Designing a minibinder against a DUF721 domain-containing protein

The target is a DUF721 domain-containing protein from unclassified Alphaproteobacteria.

Target sequence: MKNFKKINELFSNITKQIYKRHDNNFLIILDNWKLIVGNHLSNKSFPKKLNKDNTLIVMVDNEYLLDFQYQTENFKKKINALLESNTICKIKY

Starting binder sequence: DVENLSEEEIEDLIEYAEDLLKKSKGKSKKLEQLRKDLKEIISKLRSGKASPFVVFSLIITIIRIKRIMN

All structures and binding effects here are computed predictions, not experimental findings.

1. The starting binder, our first reference, receives K44L and S57R. Its K44, in helix 2, has no steady target contact, while S57, in helix 3, rests on target F46. All told, the variant is predicted to bind more strongly, and it becomes the reference. The pose shifts: R57 hydrogen-bonds to target N43, despite lying near the like-charged target K34, and L44 grazes N43. Binder D37 also pairs with K34. The new polar contacts may help, but neither substitution is tested alone.

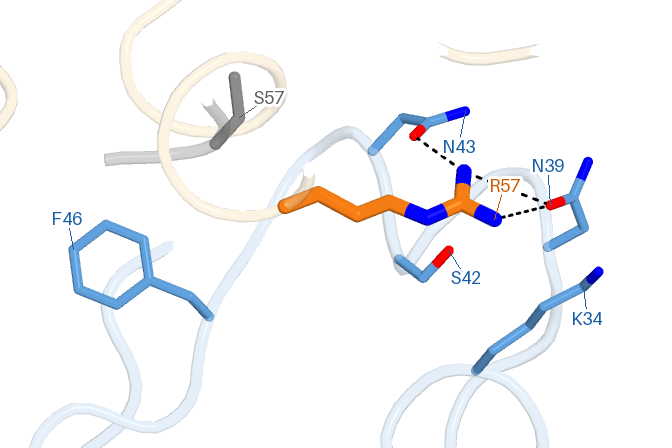
S57R near target K34, N39, N43 and F46, with the old side chain gray, the new one orange and target residues blue. Throughout, dashed lines are the polar contacts of just the one model drawn; the text follows the consensus of the predictions, so the two can differ.

2. Next come Q33E and F56Y. Q33, in helix 2, brushes target K34, and F56, in helix 3, sits against target L30 and F46. In a word, the prediction is worse. E33 has no steady contact, and Y56 moves to target K48 and M59, hydrogen-bonding to the K48 backbone. The hydroxyl may draw the ring off its hydrophobic patch.

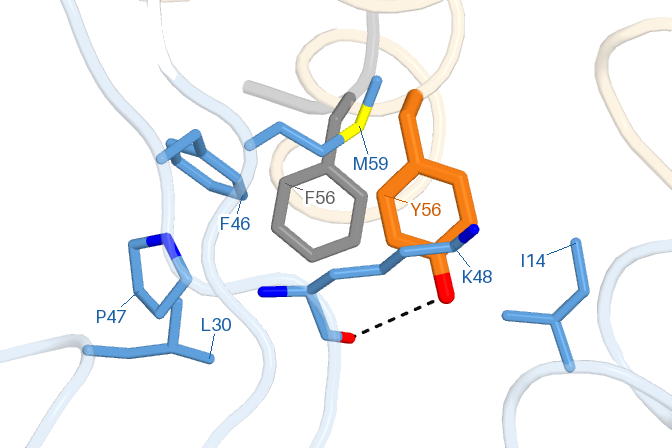
F56Y with target L30, F46, K48 and M59.

3. L13M and Y16V alter helix 1. L13 touches target I7 and F11; Y16 covers target F4, I7 and F11 and hydrogen-bonds to N8. Predicted binding verdict: worsened. M13 keeps leucine's partners, but V16 reaches only target M1. Losing the broad ring and its hydroxyl is the likelier cause.

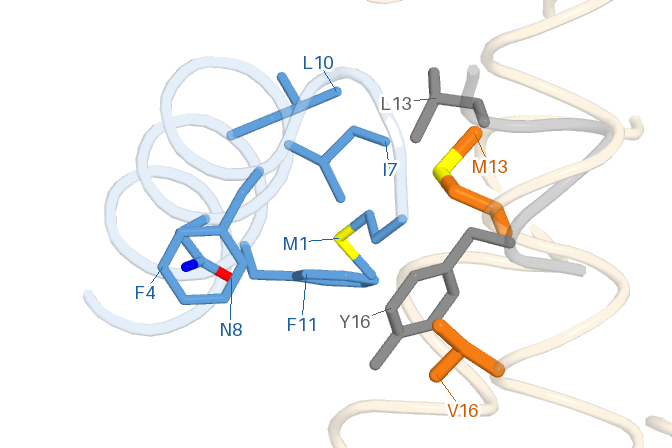
L13M and Y16V with target M1, F4, I7, N8 and F11.

4. F56E and I60F change two helix 3 residues that lean on target L30, with F56 also meeting target F46. Overall, this design is expected to bind more weakly. E56 forms a salt bridge with target K48, F60 lies against F46 and K48, and both leave L30. An exposed charge pair probably repays little of that lost hydrophobic contact.

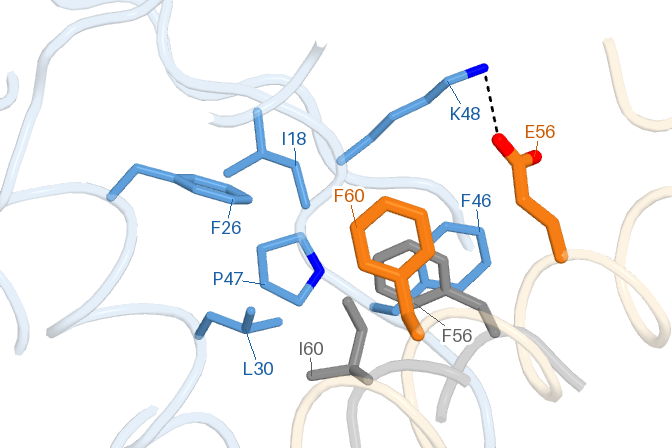
F56E and I60F with target L30, F46 and K48.

5. R57W and K66N, both in helix 3, replace the arginine bonded to target N43 and a lysine lying along target F11. The one-word summary of the prediction is worse. The pose shifts, W57 settles on target F46, and N66 only skims F11. Binder D37 loses its salt bridge to target K34. Tryptophan seems unable to preserve the polar arrangement, though the shorter N66 may also contribute.

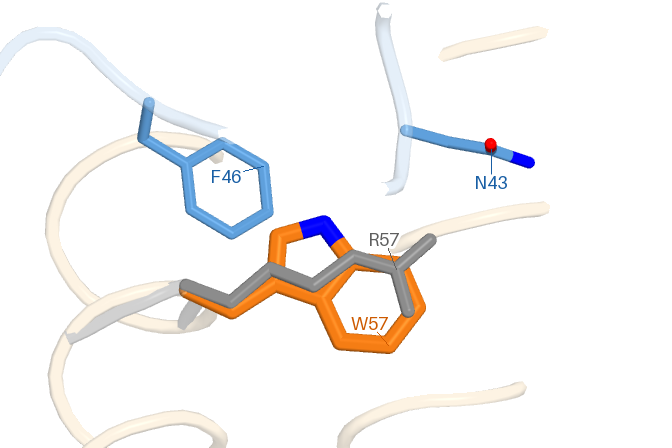
R57W with target N43 and F46, the old binder laid onto the new pose.

6. R57L is combined with R64I. R57 bonds to target N43, while R64, further along helix 3, holds target D31 by a salt bridge and a backbone hydrogen bond. The computed verdict on binding: greatly worsened. No reliable pose emerges, so new contacts cannot be read. Plausibly, removing both polar anchors is too costly, since neither new side chain can hydrogen-bond.

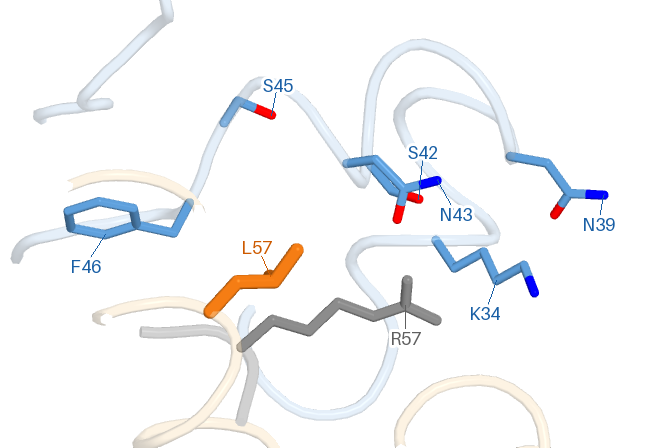
R57L with target K34, N39, N43 and F46.

7. This design carries F53L and R64Q. F53, early in helix 3, nestles among target K44, S45, F46, M59, V60 and D61, and R64 holds target D31. Taken together, the substitutions are predicted to weaken binding. L53 loses F46 and D61, and Q64 makes only glancing contact with target Y19, L30 and D31. Less filling at one site and lost charge at the other could each matter.

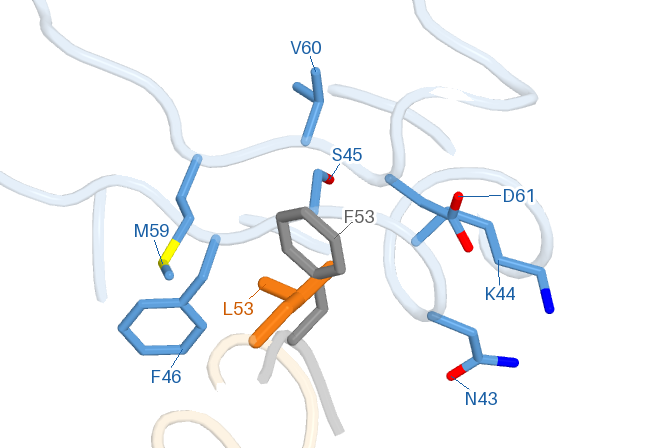
F53L with target K44, S45, F46, M59, V60 and D61.

8. K49D lies in the loop before helix 3, and P52K at that helix's start. Neither old residue has a steady target contact. Summed up in a word, the prediction is better, and this design becomes the reference. D49 forms a salt bridge with target K44, while K52 brushes target M59. Turning a like charge into an opposite one is an appealing explanation, although P52K may share the credit.

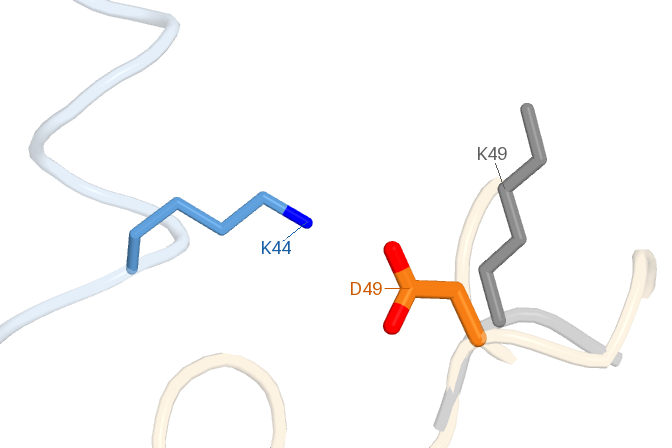
K49D with target K44.

9. F53W and R64L revisit the ring beside target F46 and M59 and the arginine paired with target D31. Verdict on modelled binding: much worsened. W53 keeps phenylalanine's partners and adds target N43. L64 still touches D31, but without a salt bridge or hydrogen bond. Leaving that acid against a hydrocarbon may be costly, and the larger ring may also fit poorly.

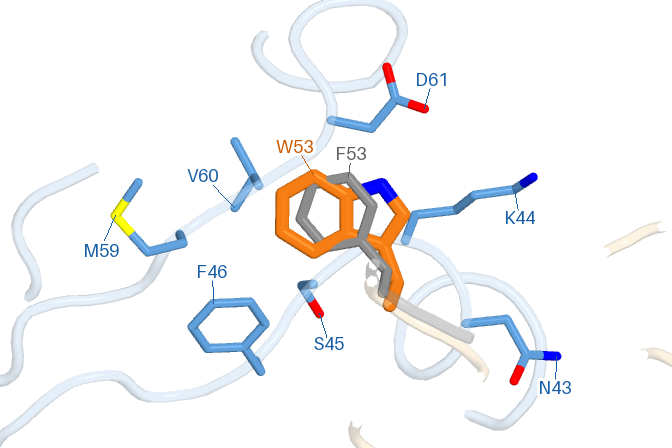
F53W with target N43, K44, S45, F46, M59, V60 and D61.

10. E32Q changes a helix 2 residue with no steady target contact, and R64K changes the arginine on target D31. All told, predicted binding is stronger, and this design becomes the reference. Q32 stays off the interface. K64 keeps the hydrogen bond to the D31 backbone, while the salt bridge passes to binder R67, which also hydrogen-bonds to target Y19. Binder F56 gains target I18. Lysine may let the two basic residues share the site better, but its effect is not isolated.

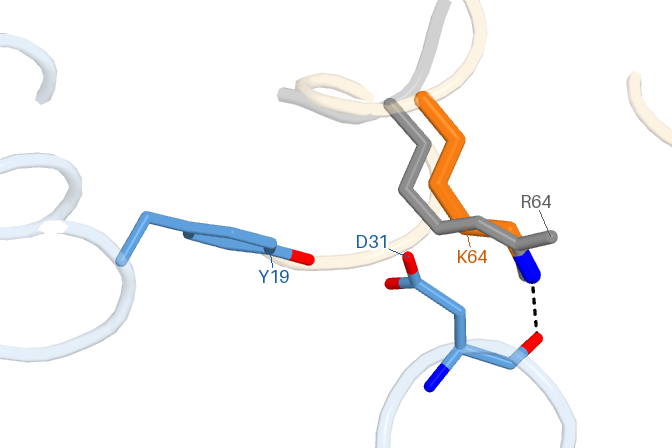
R64K with target Y19 and D31.

11. Q33E is now paired with F56L. Q33 grazes target K34, and F56 spans target I18, L30 and F46. In one word, the modelled result is worse. E33 has no steady contact, L56 retains only F46, and binder R67 loses its salt bridge to target D31. Leucine may be too small to span the patch.

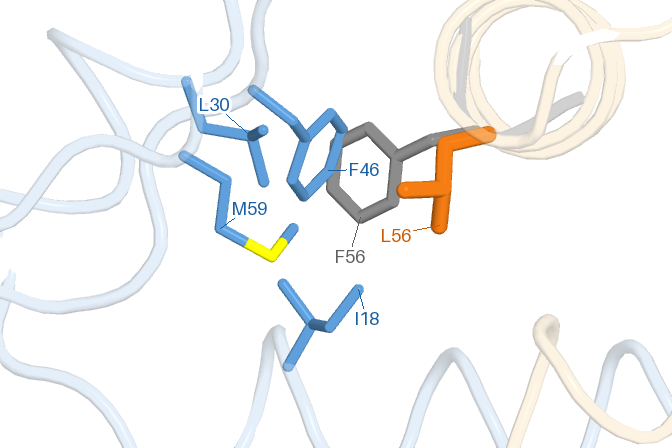
F56L with target I18, L30, F46 and M59.

12. The substitutions are L38I and I62A. L38, in helix 2, has no steady target contact, while I62, in helix 3, presses against target F11. Predicted verdict: binding is greatly worsened. I38 remains off the interface, A62 hardly reaches F11, and binder I63 loses F11 too. Uncovering that ring is a likely cost, though I38 could also disturb the binder's own fold.

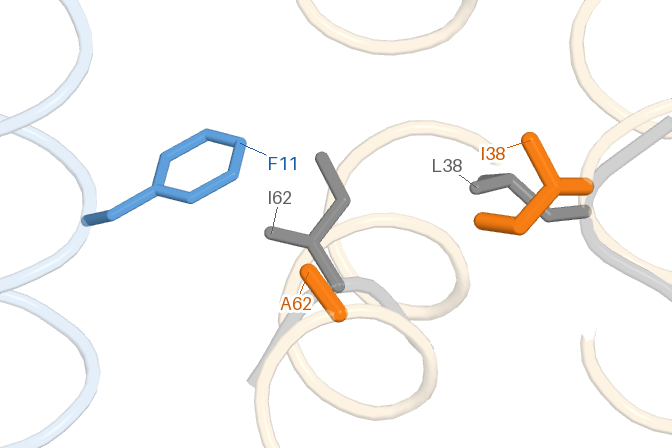
I62A and L38I, shown with target F11.

13. K29P accompanies F56L. K29, in helix 2, makes no steady target contact, whereas F56 meets target I18, L30 and F46. On balance, the variant is expected to bind far more weakly. L56 again keeps only F46, and P29 contacts nothing steadily. These contacts do not explain so large a drop; proline, lacking a backbone NH, may distort the helix.

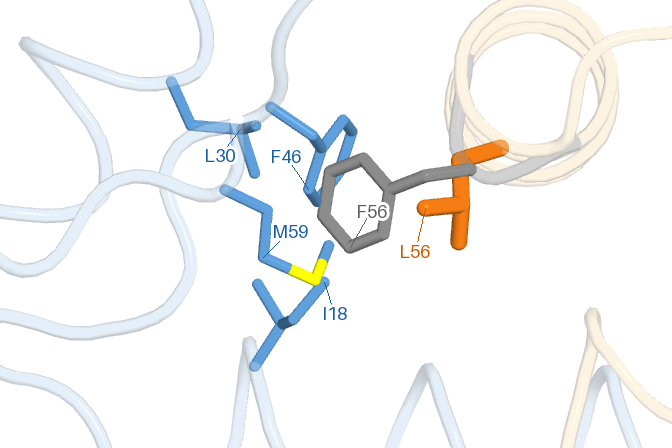
F56L beside target I18, L30, F46 and M59.

14. E15F is tried with F56L. E15, in helix 1, lightly touches target K2 and F4, and F56 covers its usual hydrophobic patch. A single word for the prediction: neutral, so the reference stays. F15 lies against target K2, F4 and I7, while L56 holds only target F46. The added aromatic contact may offset the loss at position 56.

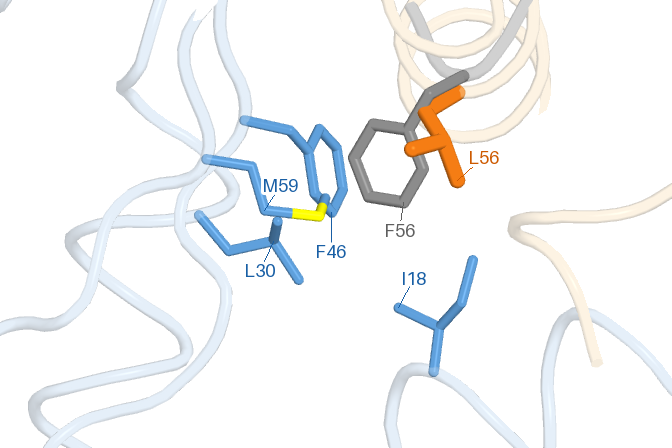
F56L near target I18, L30, F46 and M59.

15. L44Q and R67E follow. L44 skims target N43, and R67, near the end of helix 3, bonds to target Y19 and D31. Computed binding verdict: much worsened. Q44 skims N43 as before, but E67 has no steady contact. Although binder K64 picks up a salt bridge to D31, placing an acid near that aspartate probably does most of the damage.

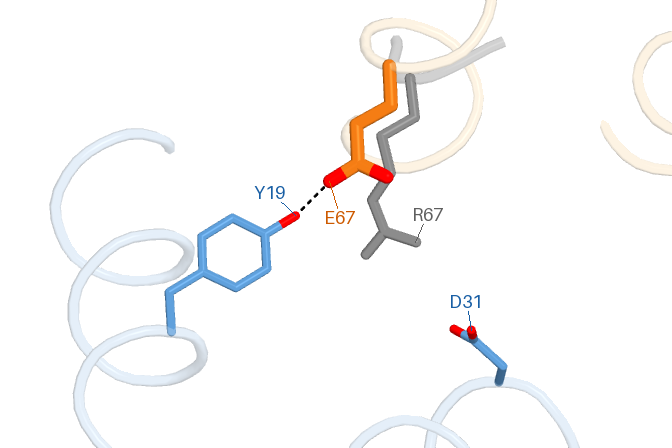
R67E with target Y19 and D31.

16. E15I joins F56L, replacing the glutamate that brushes target K2 and F4 and the ring on target I18, L30 and F46. All told, this variant is predicted to bind more weakly. I15 only brushes the same partners, and L56 keeps just F46. Design 14 differs only at position 15, so phenylalanine outperforms isoleucine there, probably through its longer reach.

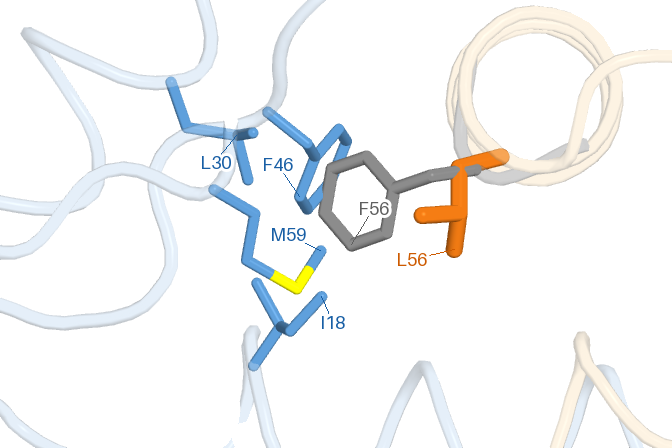
F56L among target I18, L30, F46 and M59.

The best overall is design 10, which carries E32Q, K44L, K49D, P52K, S57R and R64K. It is predicted to bind far better than the start, with a confidently modelled interface.

Final binder sequence: DVENLSEEEIEDLIEYAEDLLKKSKGKSKKLQQLRKDLKEIISLLRSGDASKFVVFRLIITIIKIKRIMN

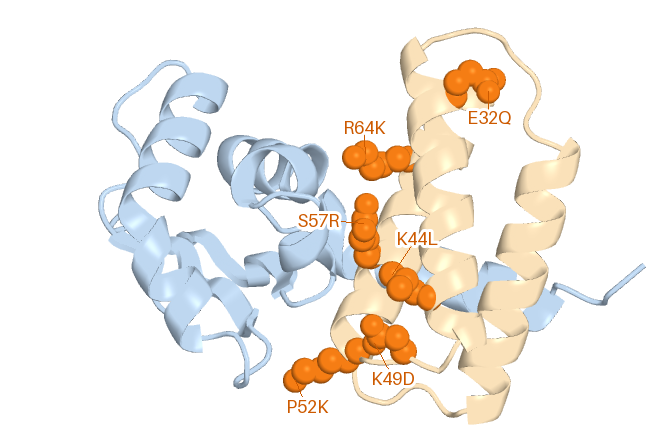
The final complex, with the target pale blue, the binder pale orange and side chains that differ from the start as orange spheres.

The predictions favor a hydrophobic face on helices 1 and 3, although paired substitutions make most single-position lessons inferences. Binder F53 fills the site around target F46 and M59, while F56 and I60 cover target L30. Phenylalanine appears best among the residues tried at 53 and 56. Binder L13, Y16, I59, I62 and I63 surround target F11, with a broad aromatic favored at 16 and a substantial aliphatic side chain at 62. An aromatic at 15 is promising but untested alongside F56.

Around that face, the predictions favor polar partners: arginine at 57 for target N39 and N43, aspartate at 49 for target K44, and lysine at 64 with arginine at 67 for target D31 and Y19. They disfavor hydrophobic residues at 57 or 64, an acid at 67, proline in helix 2, and shrinking the hydrophobic side chains that carry the interface.